The target is a barstar (barnase inhibitor) domain-containing protein from Clostridium.

Target sequence: MKLLNGIYCISSKDNSYVYKDLEDTGYNIYNIKGNDIKSIEDLFEWFKKELPQDPPLSGKVNFDALVDSLWGGFDYQGKEKVVIIWTNPMKLMKKDKDRFRILIECLKELAETLTLKEYGINKPIFLKIILVEDDNLFVELNKLIKEI

Starting minibinder: MKEEYFTEEEIERLERHFQRLLVRLEKYKDDPKKQLDLIADFAERYGFDIDPEDLEDLEDFTDDTLEEKVDEWLKDYIYEAFRRVVRAFLYDN

Co-folded model of the target and the binder:
């Protein structure tokens, strides 16, 4: 059963209301400013810097290692409500569509396995991943996310 | 060097990560190349040795022979390496 909403998209004009609502309901919020992310490598460095990891990430981009370390990191940190808000992700998607799709798949798996005891999680962690885009790109982004 | 010493907390975390690996290997049972990638990544990250020659020429295997090779590696590299870690903990405490 998916206790988390997983990954979904909102329009940028709804972003401030979503932030307020998440804070009021006790979510720990992590922000990816997509306009500052020019490559998958930049995003991987953001993960290394900003998200909990166990074991620590090192080396080159490796999506399976990323998911494993974030899974362990969130489990160790023990915060039950976590959200990652990624603004303006379409820049990266258009530059590197194949690795963007792999990353989205990995993040969906991460959110799912954080609630499944058979994977060894200590207690369920509800991870939301919210992609925020401007209206002119939102429809394309939303269609892609639904297809993954 | 005390290459076999782990705290109880470290063993518990390793056990949870190994449990996750086993579930993912079952999830990808029809994709032996993915299974091998997962095993190699786990071994590298947790310091288990895999003979690099065992990883060569996997592209020449049929799906059935690759699946058999993955099962062999699981037995020889992951279970035994995990057992050695747990065993070292038990004997050092």
């Amino acid at each position: 059963m998916k206790l988390l909403n997983g990954i979904y998209c909102i329009s940028s004009k709804d972003n401030s209301y979503v932030y307020k609502d998440l804070e009021d309901t006790g979510y720990n919020i992590y922000n990816i400013k997509g306009n500052d992310i020019k490559s998958i490598e930049d995003l991987f460095e953001w993960f290394k810097k900003e998200l909990p990891q166990d074991p620590p990430l090192s080396g080159k981009v490796n999506f399976d290692a990323l998911v494993d370390s974030l899974w362990g990191g969130f489990d160790y940190q023990g915060k039950e409500k976590v959200v990652i808000i990624w603004t303006n992700p379409m820049k990266l998607m258009k530059k590197d569509k194949d690795r963007f799709r792999i990353l989205i798949e990995c993040l969906k798996e991460l959110a799912e396995t954080l609630t499944l005891k058979e994977y060894g999680i200590n207690k369920p962690i509800f991870l939301k991943i919210i992609l925020v885009e401007d209206d002119n790109l939102f429809v394309e982004l939303n269609k892609l996310i639904k297809e993954i | 060097m005390k290459e076999e010493y782990f705290t109880e907390e470290e063993i518990e975390r390793l056990e949870r990560h190994f449990q996750r690996l086993l579930v993912r290997l079952e999830k990808y049972k029809d994709d032996p190349k993915k299974q091998l990638d997962l095993i190699a990544d786990f071994a590298e990250r947790y310091g288990f040795d895999i003979d690099p020659e065992d990883l060569e020429d996997l592209e020449d295997f049929t799906d059935d022979t690759l699946e058999e090779k993955v099962d062999e590696w699981l037995k020889d590299y992951i279970y035994e390496a995990f057992r050695r870690v747990v065993r070292a903990f038990l004997y050092d405490n």

Every structure and outcome here is computed by a structure prediction model, and none has been measured in a binding experiment.

The first step, H17→E in the binder's first helix, is expected to hurt. The histidine hydrogen-bonds to the target's D68 and the backbone of D54, and rests against W71. With glutamate, the binder cannot be placed reliably. A negative charge between two aspartates is a likely source of trouble.

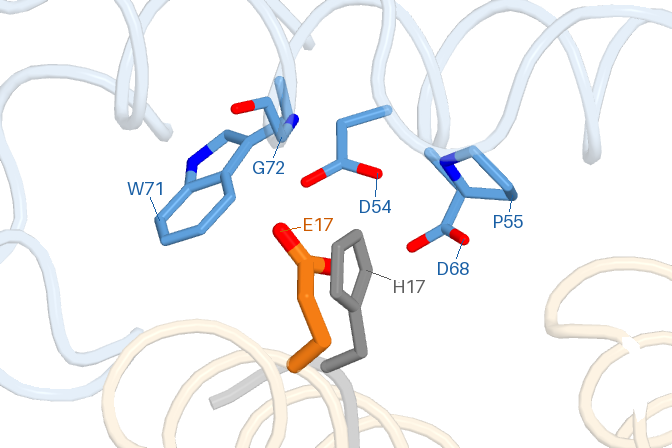
H17→E near the target's D54, D68 and W71, with the old side chain gray, the new one orange and target residues blue. Throughout, dashed lines are the polar contacts of just the one model drawn; a bond that most other predictions lack is treated as absent in the text.

With R13→I, one turn earlier in that helix, predicted binding is weaker. The arginine forms a salt bridge with the target's D54 and leans on Y76. Isoleucine has neither the charge nor the reach, which may be why the model finds no dependable arrangement for the complex.

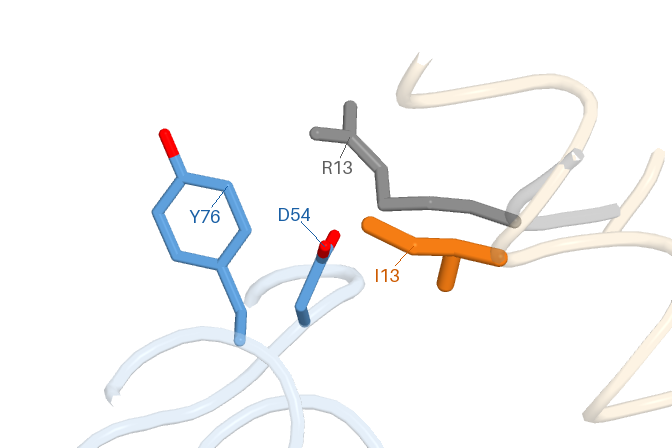
R13→I beside the target's D54 and Y76.

R20→H comes out ahead in the prediction and becomes the working design. This first-helix position gives up a salt bridge to the target's D68 but keeps touching W71, and now meets V67 and hydrogen-bonds to T113. A compact, polar ring seems to suit this partly greasy patch. Nearby, the binder's R24 reaches V67, Y28 hydrogen-bonds to E109, and K27 switches its salt bridge from E109 to E112.

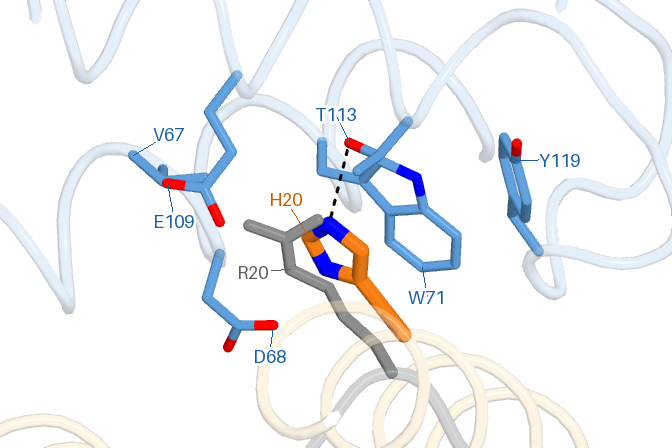
R20→H among the target's V67, D68, W71 and T113.

Next is R13→L + H20→Y + R45→E, and the modelled interface deteriorates sharply, leaving no trustworthy placement. Leucine cannot pair with the target's D54, tyrosine enlarges the ring beside T113, and glutamate in the second helix puts a negative charge where arginine paired with D68. Any of these could contribute.

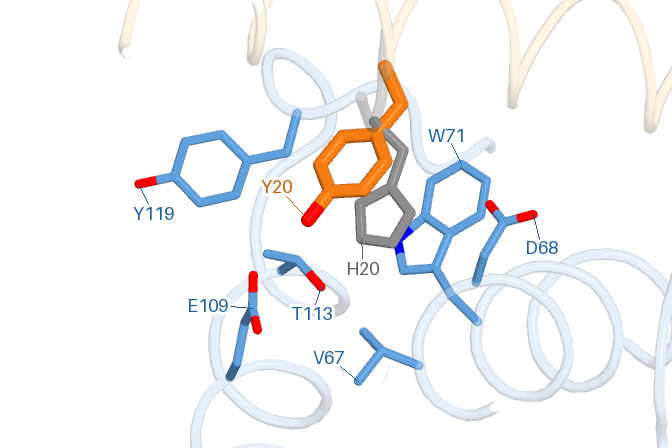
H20→Y, laid onto the earlier design's pose, near the target's V67, W71 and T113.

R45→K on its own comes out behind in the prediction. The arginine lies along the target's P55 and A65, forms a salt bridge with D68 and hydrogen-bonds to S69. Lysine keeps the charge, yet the binder's position becomes uncertain. This suggests that arginine's flat tip, able to donate hydrogen bonds in several directions, matters too.

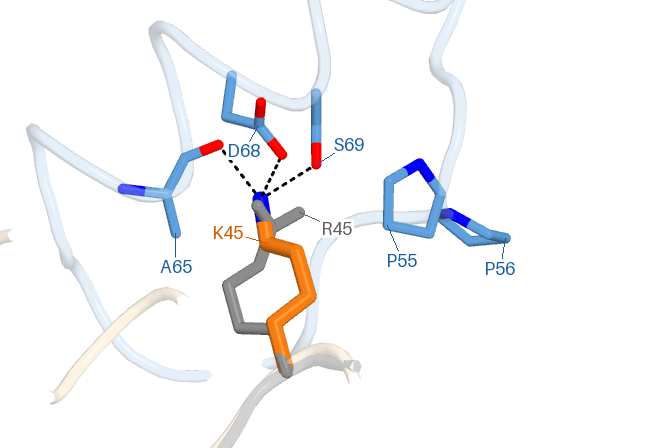
R45→K near the target's P55, A65, D68 and S69.

L38→M, also in the second helix, is expected to help and is carried forward. Leucine sits against the target's D64, while the more flexible methionine only grazes it. Elsewhere, the binder's H20 gains a backbone hydrogen bond with Y119, while Y28 loses its packing against E109 and R45 leaves P55. The local contacts do not explain the gain.

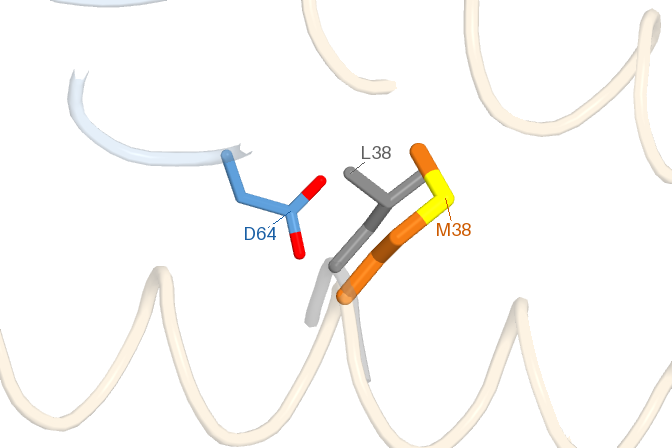
L38→M next to the target's D64.

Predicted binding is much weaker after H20→F + R24→S + R45→M. Phenylalanine keeps the target's W71 and Y119 close but cannot hydrogen-bond to T113. Serine, in the first helix, drops R24's salt bridges to D64 and E109. Methionine lies against P55, A65 and D68 with no charge to offer. Lost charge pairing is a plausible cause, though the changes cannot be separated.

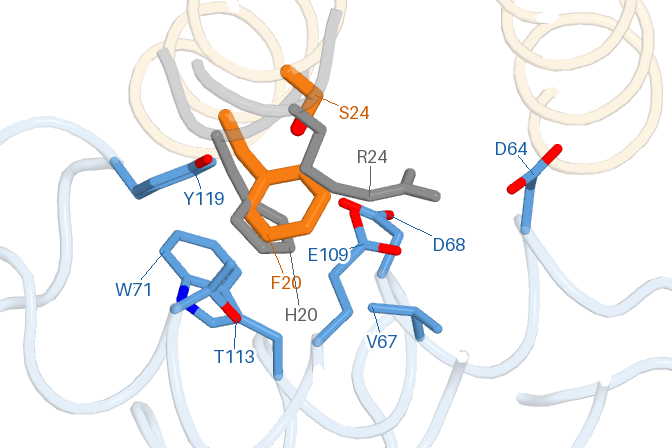
H20→F + R24→S with the target's D64, D68, W71, E109 and T113.

The combination V23→I + R24→F + R45→M falls far behind in the prediction. Isoleucine adds a little bulk where valine touches the target's Y119, and the other changes replace the arginines serving D64, E109 and D68 with greasy side chains. No reliable complex emerges, consistent with those acids needing charged partners.

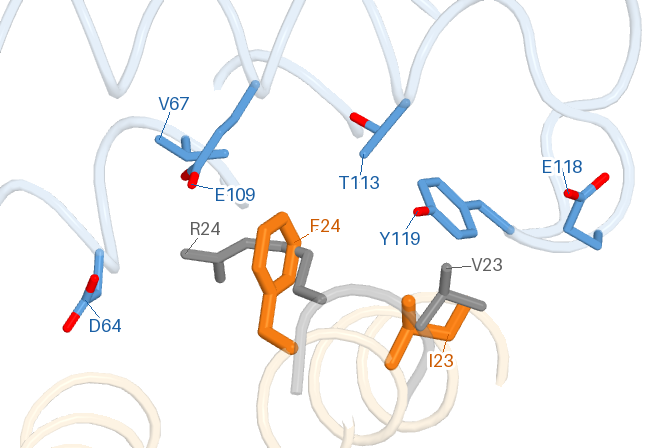
V23→I + R24→F near the target's D64, E109 and Y119.

Q19→Y leaves predicted binding about the same, so the working design keeps its glutamine. That first-helix side chain hydrogen-bonds to the backbone of the target's E118, whereas tyrosine rests on Y119. The binder's H20 also loses its backbone bond to Y119. The new aromatic contact may roughly offset these losses.

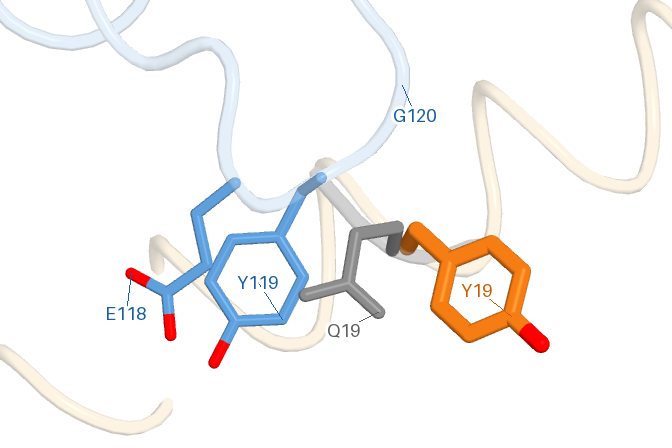
Q19→Y by the target's E118, Y119 and G120.

Under D41→F + R45→N, both in the second helix, the modelled interface deteriorates. Phenylalanine removes a like-charge pairing with the target's D64 and covers A65 and D68, but gives up a hydrogen bond to N62. Asparagine touches P55 and forfeits the salt bridge to D68, while the binder's H20 loses its bond to T113. The added packing apparently does not make up for the missing polar contacts.

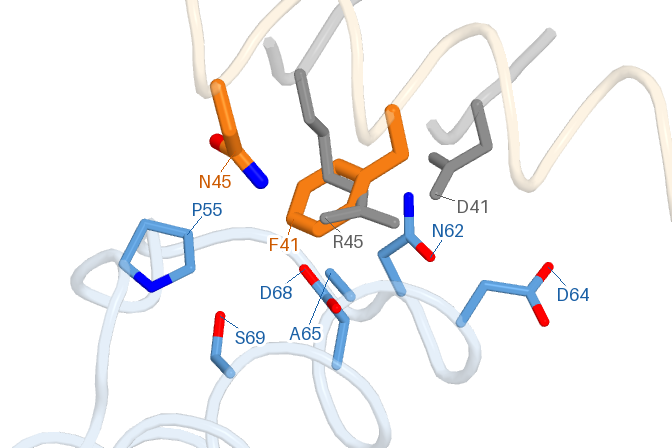
D41→F + R45→N around the target's P55, N62, D64, A65 and D68.

Tried alone, V23→I makes little difference in the prediction and is not kept. Both side chains touch the target's Y119, although the binder's Q19 and H20 lose their hydrogen bonds to the backbone of E118 and Y119. This points to the arginine replacements as the likelier problem in the earlier combination with V23→I.

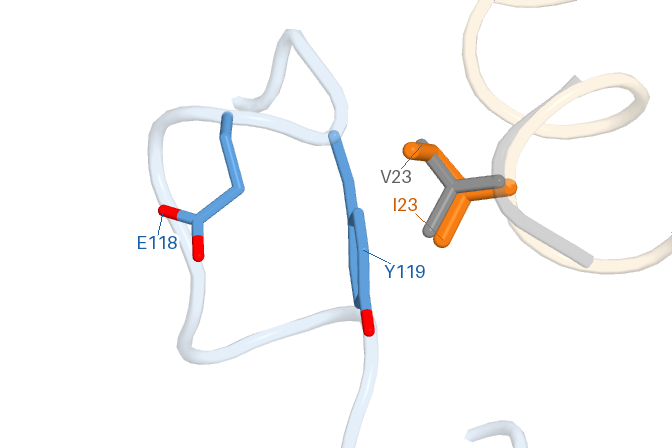
V23→I beside the target's E118 and Y119.

R16→Q, in the first helix, is expected neither to help nor to hurt, and arginine stays. Its salt bridge to the target's D75 gives way to hydrogen bonds with D75, N122 and the backbone of G120, plus contact with W71. Well-placed neutral hydrogen bonds can apparently stand in for charge here.

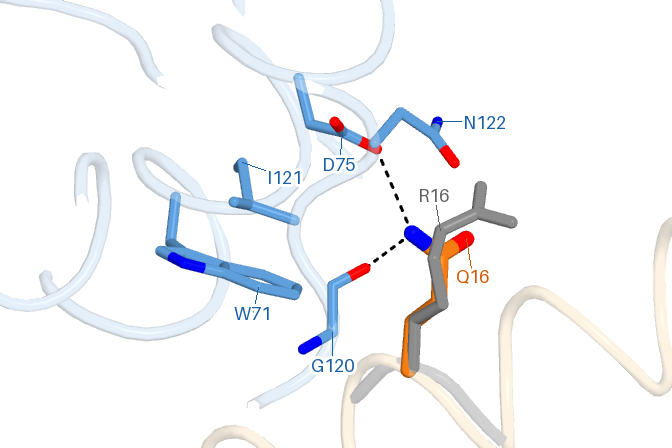
R16→Q among the target's W71, D75, G120 and N122.

Predicted binding weakens with R24→T + Y46→Q. Threonine only brushes the target's E109 and Y119, abandoning the salt bridges to D64 and E109. In the second helix, glutamine loses tyrosine's hydrogen bond to D68 and scarcely reaches P55. The binder's H17 also comes away from D68 and W71, so the damage seems to spread beyond the changed positions.

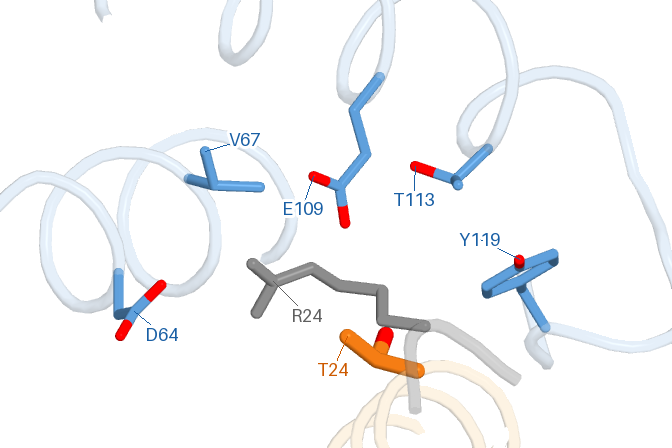
R24→T near the target's D64, V67, E109 and Y119.

With E8→P + V23→M + Y46→D, the modelled interface improves, and all three changes join the working design. Position 8, in the first helix, has no lasting target contact before or after. The longer methionine reaches the target's E118 as well as Y119. Aspartate sheds tyrosine's bond to D68 and hardly meets P55, so that bond appears dispensable.

Meanwhile, the binder's H17 gains contact with P55 but loses its bond to D54's backbone, R24 bonds to D64's backbone, and M38 settles against D64. No single change can claim the gain.

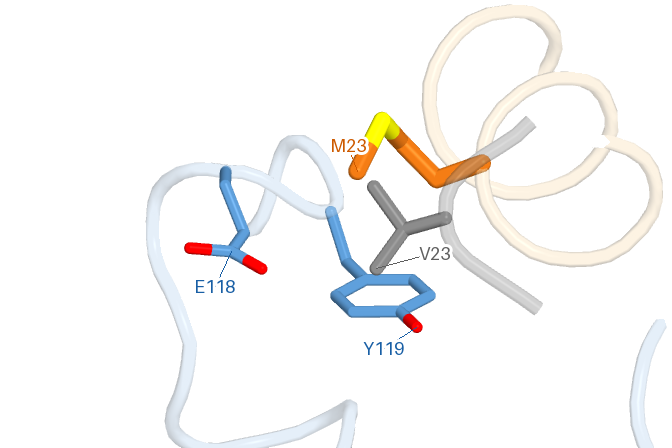
V23→M beside the target's E118 and Y119.

R16→Y + H17→W is expected to hurt badly, and the binder's placement is no longer reliable. Position 16 loses the arginine that pairs with the target's D75 and bonds to G120's backbone. Position 17 takes a much larger ring where histidine fits among P55, D68 and W71. Crowding and lost polar contacts are both plausible.

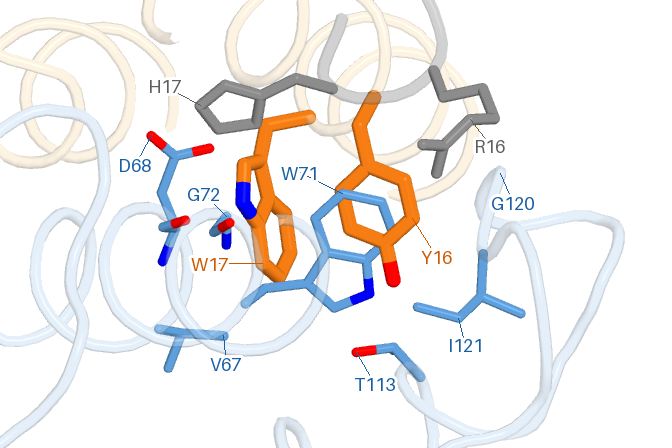
R16→Y + H17→W, laid onto the earlier design's pose, near the target's D68, W71 and G120.

M1→G + K34→R comes out ahead in the prediction, and both changes are kept. Neither residue at the binder's N-terminus makes steady contact with the target. In the second helix, arginine maintains lysine's salt bridge to the target's D64. Its broader tip might pair better, but the contacts show no clear reason for the gain.

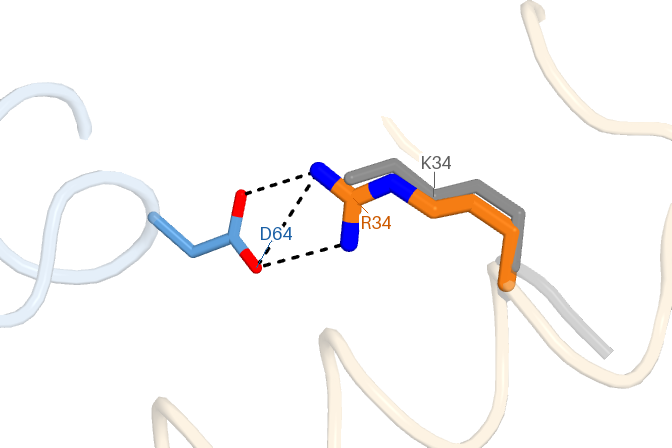
K34→R next to the target's D64.

That working design is the best overall, with a confidently modelled interface and predicted binding far stronger than at the start. It carries M1→G + E8→P + R20→H + V23→M + K34→R + L38→M + Y46→D.

Final sequence: GKEEYFTPEEIERLERHFQHLLMRLEKYKDDPKRQLDMIADFAERDGFDIDPEDLEDLEDFTDDTLEEKVDEWLKDYIYEAFRRVVRAFLYDN

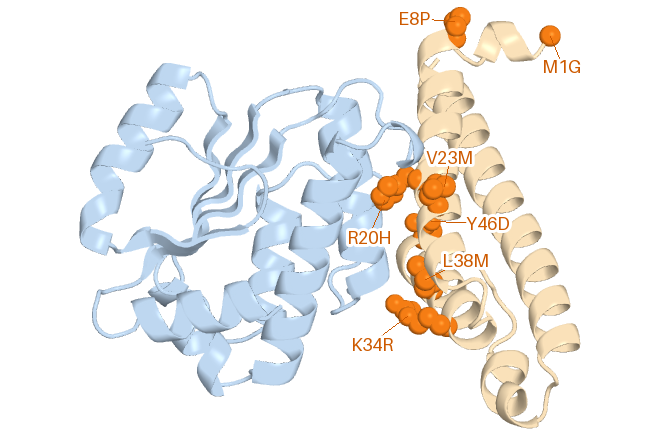
The final complex, with the target pale blue, the binder pale orange and side chains that differ from the start as orange spheres.

The predictions favor a binder whose first two helices meet this target's acids with positive charge. The binder's R13 pairs with the target's D54, R24 with D64 and E109, K27 with E109, R34 with D64, and R45 with D68. The case for arginine is clearest at 13 and 45, where single replacements hurt, even lysine at 45. Every variant lacking R24 also falls behind, though always alongside other changes.

Around the target's W71, the predictions favor compact rings that can hydrogen-bond: the binder's H17 for D68 and H20 for T113. The edges are more forgiving. Position 16 accepts arginine or glutamine facing D75, and 19 accepts glutamine or tyrosine. Methionine fits at 23, against E118 and Y119, and is preferred to leucine at 38, beside D64.

The things to avoid, by these predictions, are a negative charge at binder position 17 and short or greasy replacements for the arginines at 13, 24 and 45. Larger aromatics at 17 and 20 also deserve caution, having appeared only in combinations that fall far behind.